The target is a helix-turn-helix transcriptional regulator from Acetobacteraceae, possibly a single domain of the full protein.

Target sequence: MSLATRLRTLREHATLGQAEVAAALDVSIPTVSEWESGKKKPSRHRIPALARLFGVSTDYLLSGQELRLPDRDENGEEESLVALYRAADREVKIAVMTLLRAASDKN

The binding site is mostly helical, combining patches in the first half of the chain with a long C-terminal stretch where hydrophobic side chains lie among charged ones. The binder is a 76-residue, three-helix minibinder.

Starting sequence: SKEAEKLLEQLDRRLAAYIEEKFSEHGVSDATIRRLKRRSIRAVRRVRRRSGSALDVVPAYNTLFRAAKFAVRLMQ

Predicted complex (target, then binder):
């Protein structure tokens, strides 16, 4: 899978339009379109921002080494959520646990 | 930038709306739903404050959105 295809897939999974990615990275919409078509590559200095925007490692973004996307890897979805939780800010951790406890209490 | 603030407003609304709609559908009380929304917004605001960058908050939204989706799945 190419970098261009990974960028498009990540954007669609985040339910963002190209205009929203352009706004987040302070670039033009045609620039994002050219990245996703493979016509141009993002500058190396933009790779950390793209990785940050989509919540993936720069290694995944650059190498294409597979990080399972939630909808394509049922076996890895819980593992992926645990990894996100462990990396999260303390307040985000608390909010995650609050959501999960509310669901558990409802059962 | 102005466009980045617009993105963050959209993400706030999407997360709050998802919690409201899906937890309400499963009979979670309004009081609990308000607490879940407040807690989630506070968490994102803390990340915003610490980083100063809109780009640092999108991973926090992704984490919370995925946790909310997983919680809903547990209630089904």

All structures and binding outcomes here are predicted by a model, and none is measured. Each round makes one swap in the current lead, initially the starting design.

## Round 1: L74V

Binder L74, in helix 3, forms a backbone hydrogen bond with target N107. With valine, the ranking is essentially unchanged. V74 keeps the bond, which needs no particular side chain, and touches target A103. The swap is not kept.

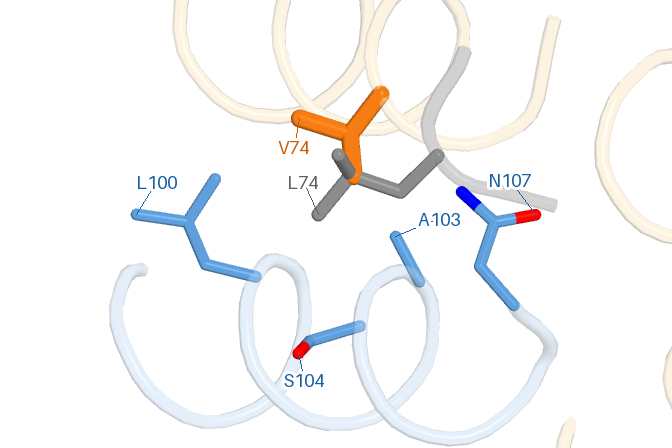
L74V beside target A103 and N107, with the old side chain gray, the new one orange and target residues blue. Here and below, any dashes link polar atoms that lie close in one sampled model; the discussion ignores those that don't recur across predictions.

## Round 2: R46N

In helix 2, binder R46 rests against target E91. Asparagine leaves predicted affinity about level and is not adopted. N46 still reaches E91, suggesting that a positive charge is dispensable here.

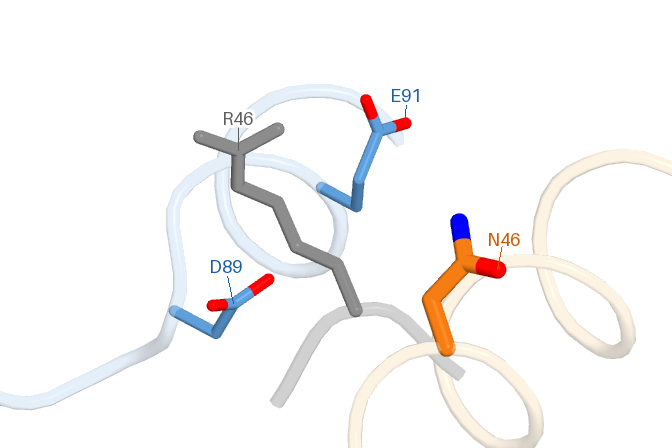
R46N with target D89 and E91.

## Round 3: L55E

Binder L55, in helix 3, contacts target A24, A49 and L53. The glutamate variant ranks alongside the current lead, which stands. E55 touches target A24 and D26, despite sharing the latter's charge. That this costs little suggests leucine contributes only modestly.

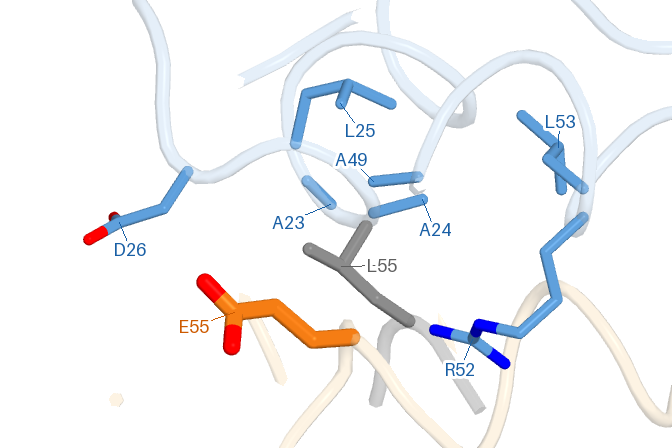
L55E among target A24, D26, A49 and L53.

## Round 4: R66Q

Binder R66, in helix 3, hydrogen-bonds to target S80. Glutamine ranks better, and this design becomes the current lead. Q66 lies against target L84, where a shorter, uncharged side chain may fit more comfortably. The gain comes even though binder D56 loses its salt bridge to target R52.

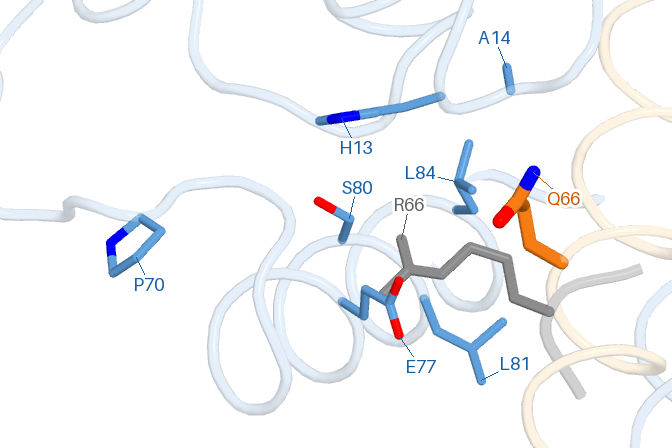
R66Q near target H13, S80 and L84.

## Round 5: R39S

Binder R39 stretches from helix 2 across target I94, A95 and T98. Serine makes no clear difference to the ranking and is set aside. S39 only grazes A95 and T98, so the long side chain's contacts seem to matter little.

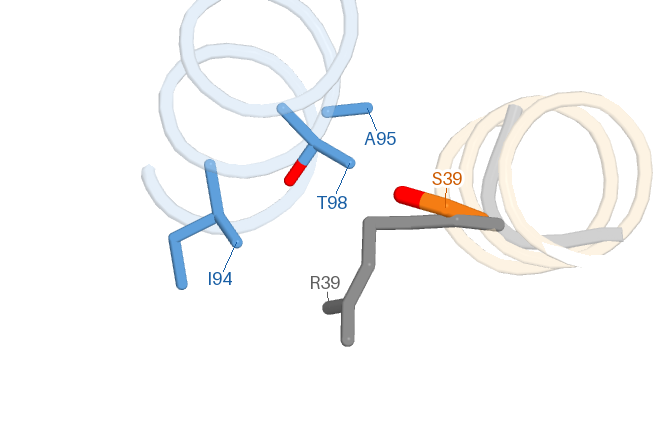
R39S facing target I94, A95 and T98.

## Round 6: R14D

From helix 1, binder R14 hydrogen-bonds to the backbone of target T15 and forms a salt bridge with target E20. Predicted affinity holds steady with aspartate, and the current lead stays. D14 loses both interactions and puts a negative charge near E20. Binder V58 regains contact with target L53, which might compensate.

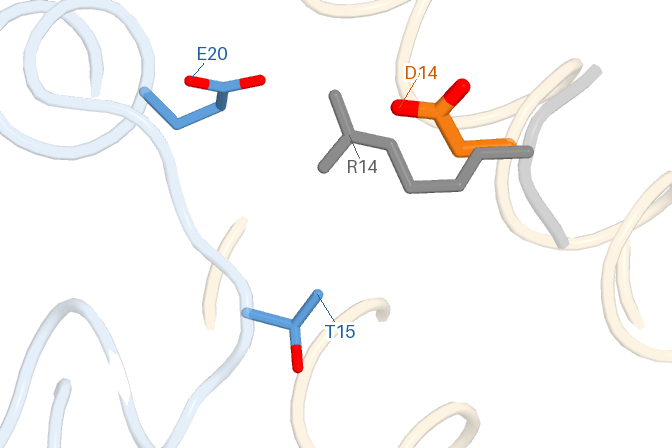
R14D with target T15 and E20.

## Round 7: M75A

Binder M75, at the end of helix 3, touches target A103 and K106. Alanine ranks neither better nor worse and is not kept. A75 retains only A103, but binder F23 and H26 also come into contact with that residue, perhaps making up for the lost bulk.

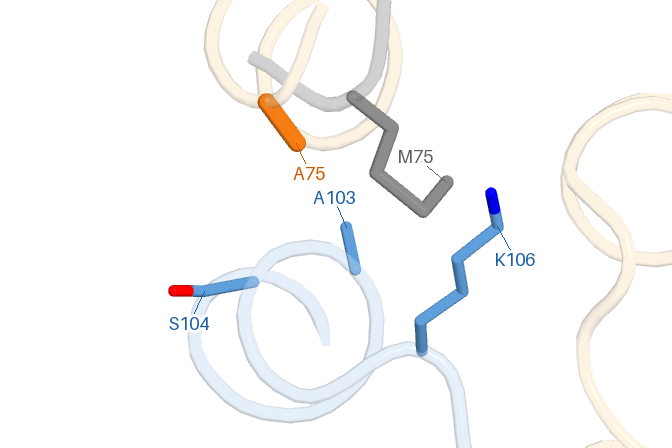
M75A near target A103 and K106.

## Round 8: F65L

Binder F65, in helix 3, brushes target A14 and T15. Leucine leaves the ranking where it was, so F65 remains. L65 makes the same faint contacts, suggesting that another sizeable hydrophobic residue can serve in this design.

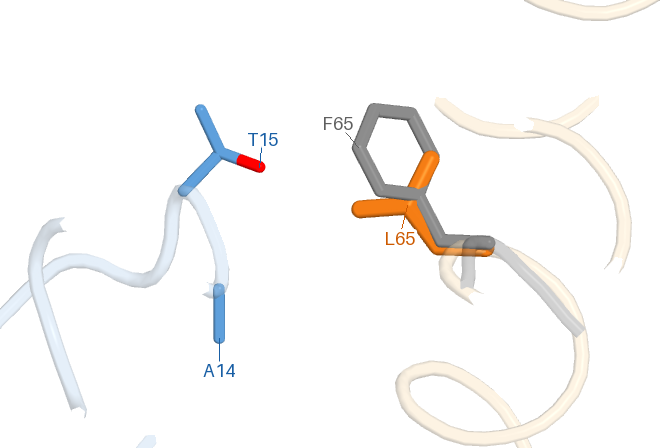
F65L beside target A14 and T15.

## Round 9: L7Y

In helix 1, binder L7 lies against target E20. Tyrosine brings no appreciable change in predicted affinity and is not retained. Y7 reaches target A19 as well, so there appears to be room for a ring but little reward.

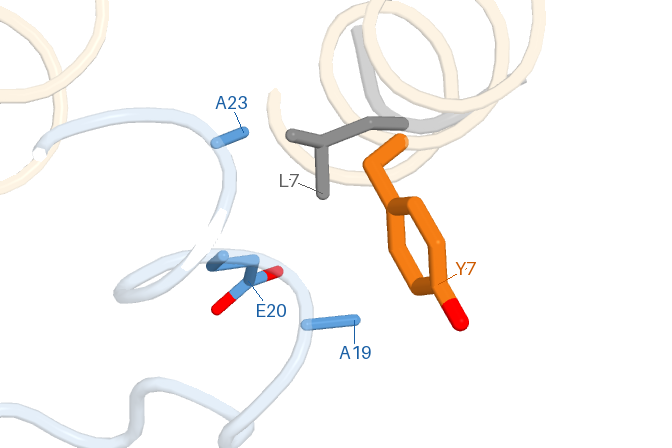
L7Y near target A19 and E20.

## Round 10: A43S

Binder A43, in helix 2, sits against target E91 and V92. The serine variant ranks level with the current lead and does not replace it. S43 keeps both contacts, probably because it is nearly as small.

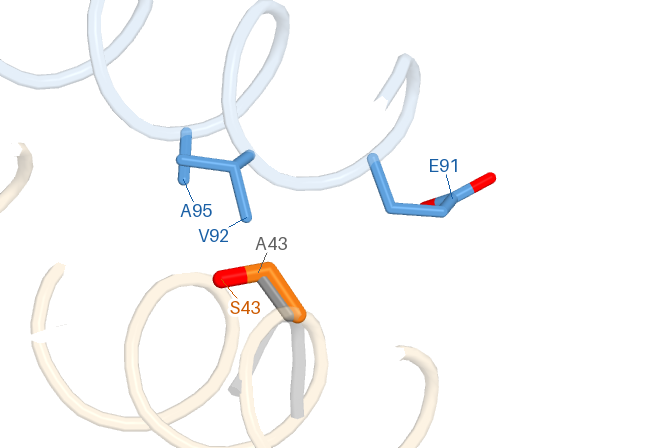
A43S against target E91 and V92.

## Round 11: A71F

Binder A71, in helix 3, meets target L100. With phenylalanine, predicted affinity is lower, and the swap is dropped. F71 contacts target A103 instead, suggesting that the ring cannot fit where the methyl group does.

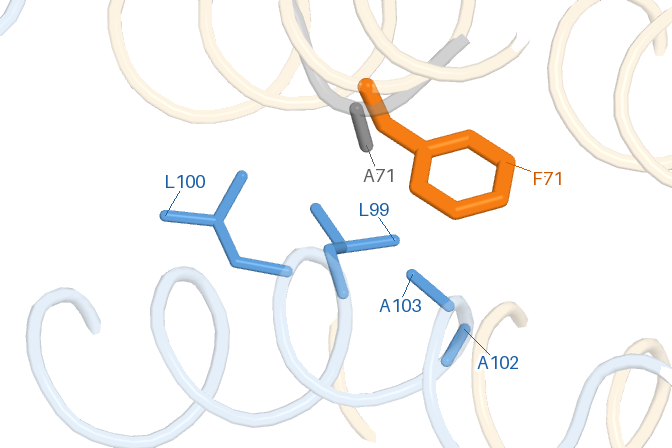
A71F near target L100 and A103.

## Round 12: L55F

In the current lead, binder L55 touches target D26. Phenylalanine ranks better and is carried forward with Q66. F55 lies against target A49 and R52 and forms a backbone hydrogen bond with R52. Binder D56 recovers its salt bridge to R52, while binder V58 and F70 gain target L53 and L100, respectively. The ring may seat this end of helix 3 more snugly than leucine or glutamate does.

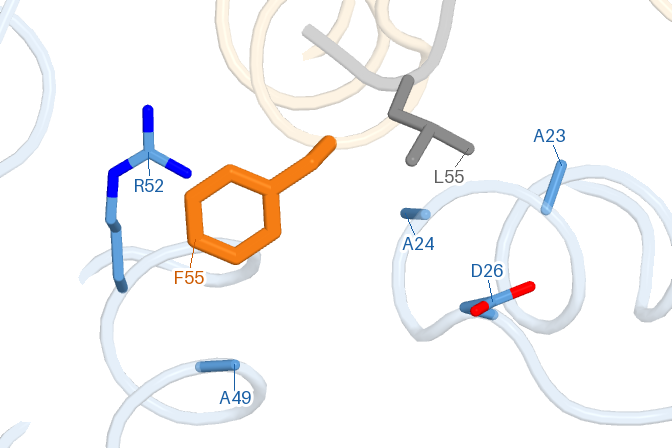
L55F among target D26, A49 and R52.

## Round 13: R14Q

Binder R14 still engages target E20 and the T15 backbone. Glutamine ranks worse and is discarded. Q14 only skims E20, and binder F55 loses its hydrogen bond to target R52. Because aspartate was tolerated earlier, lost charge alone is an inadequate explanation; R14 may matter more in the arrangement that accompanies F55.

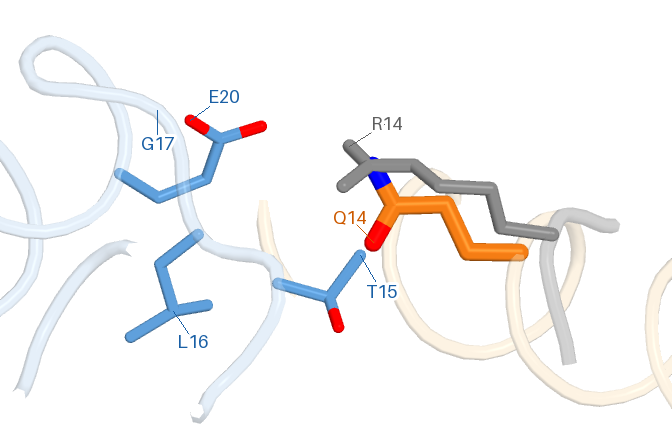
R14Q with target T15 and E20.

## Round 14: F65Y

Binder F65 now rests on target T15. Predicted affinity is much lower with tyrosine, so F65 stays. Y65 touches target A14 and T15, while the bond from binder F55 to target R52 disappears. The added hydroxyl may be hard to accommodate where nonpolar leucine was accepted, though the contacts do not explain so large a drop.

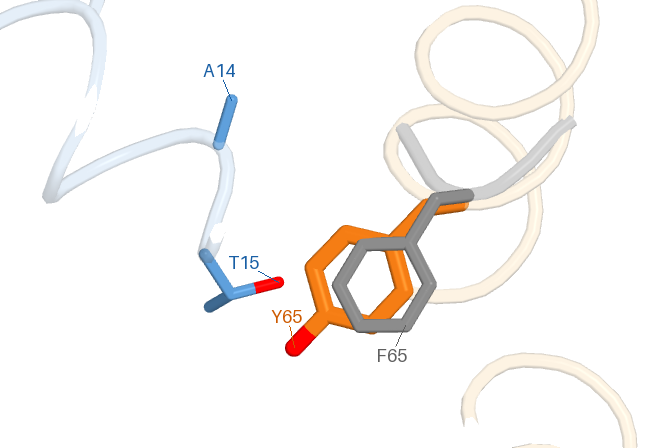
F65Y beside target A14 and T15.

## Round 15: V58L

Binder V58, in helix 3, nestles among target L16, A24 and L53. The leucine variant ranks far worse and is dropped. L58 trades L16 and L53 for target E20, and neighbouring binder residues A54, F55 and Y61 also lose interactions. The longer side chain probably overfills a tight hydrophobic space.

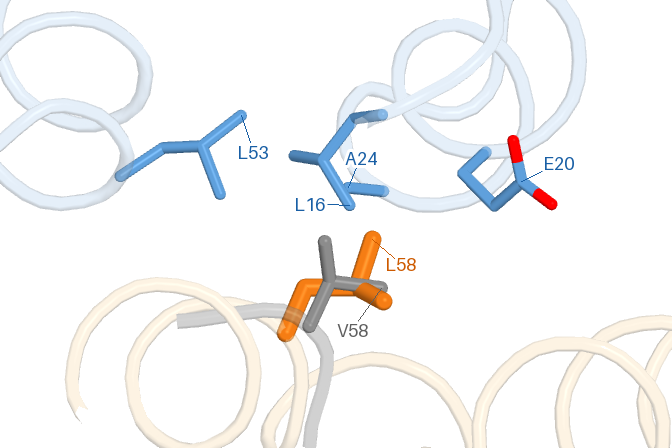
V58L among target L16, E20, A24 and L53.

## Round 16: L36N

From helix 2, binder L36 covers target T98, L99 and A102. Asparagine gives a far lower predicted affinity and is not kept. N36 still touches T98 and L99 and hydrogen-bonds to the L99 backbone, but loses A102. The bond probably cannot repay placing a polar amide on a largely hydrophobic surface. Binder F55 and D56 also lose their polar links to target R52.

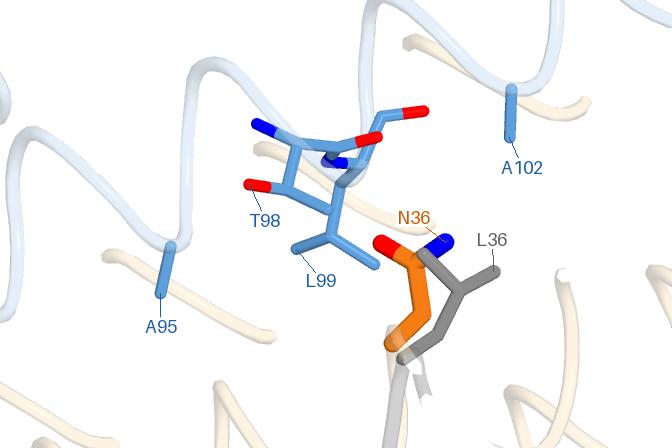
L36N facing target T98, L99 and A102.

## Round 17: Q10R

Binder Q10, in helix 1, has no consistent contact with the target. With arginine the design ranks worse, leaving the current lead in place. R10 finds no lasting partner either, yet binder V58 slips off target L16 and L53, and binder F55 loses its hydrogen bond. The effect seems indirect, and its cause is unclear.

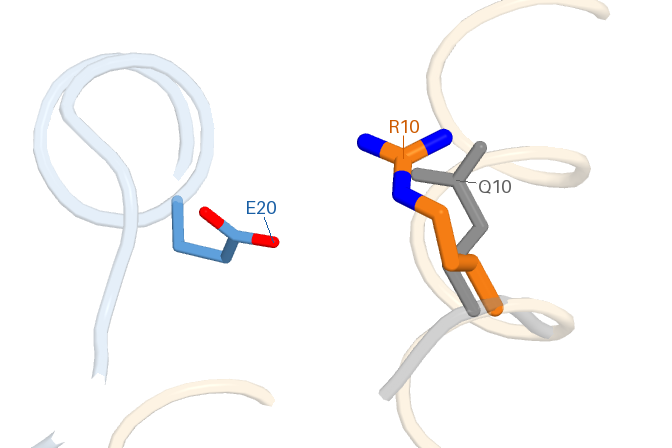
Q10R with target E20.

## Round 18: F65A

Binder F65, lying on target T15, is cut back to alanine. Predicted affinity is lower, and the swap is not adopted. The binder shifts its pose: A65 lightly brushes target R68, L69 and P70, while helix 1 gives up contacts around target T15 and E20 for L67 and L69. Nonpolar bulk at position 65 may help hold the original placement.

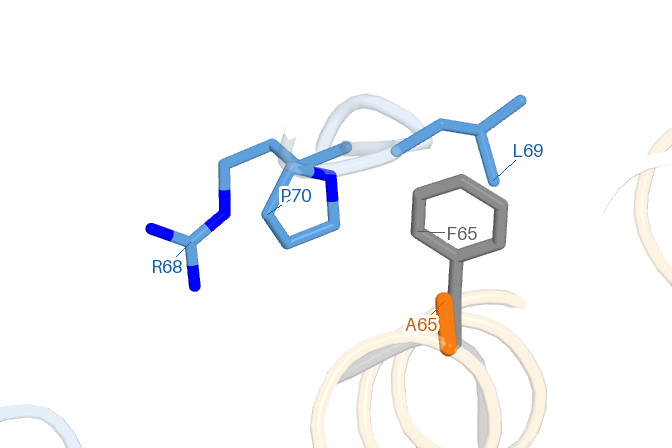
F65A near target R68, L69 and P70, with the old binder laid onto the new pose.

## What the target wants

The best design overall carries R66Q and L55F. It ranks far better than the starting design, and its interface is predicted with confidence.

Final sequence: SKEAEKLLEQLDRRLAAYIEEKFSEHGVSDATIRRLKRRSIRAVRRVRRRSGSAFDVVPAYNTLFQAAKFAVRLMQ

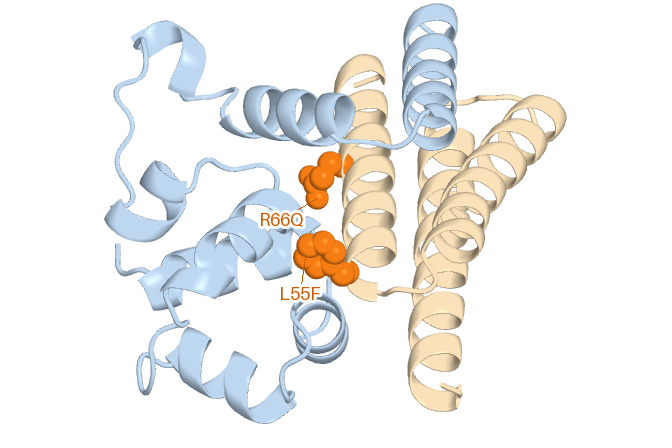
The final complex, with the target pale blue, the binder pale orange and side chains that differ from the start as orange spheres.

The predictions favor closely fitted hydrophobic contacts in two regions. Against the target's C-terminal stretch, they favor leucine at binder position 36, covering target T98, L99 and A102, and a small residue at 71, facing target L100. Binder I19, F23, T63, L64, A67 and F70 extend this surface, although none was varied.

In the other region, they favor phenylalanine at binder position 55, against target A49 and R52, and compact valine at 58, among target L16, A24 and L53. Position 65 appears to need a sizeable nonpolar side chain beside target T15. Glutamine is preferred to arginine at 66, where it touches target L84 and, in the final model, hydrogen-bonds to the target's H13 backbone. With F55 present, binder R14 is worth keeping opposite target E20.

Binder positions 7, 39, 43, 46, 74 and 75 each tolerated the one swap tried, before F55 was introduced. The predictions disfavor extra bulk at 58 or 71, a polar amide at 36, tyrosine or alanine at 65, glutamine at 14 and arginine at 10.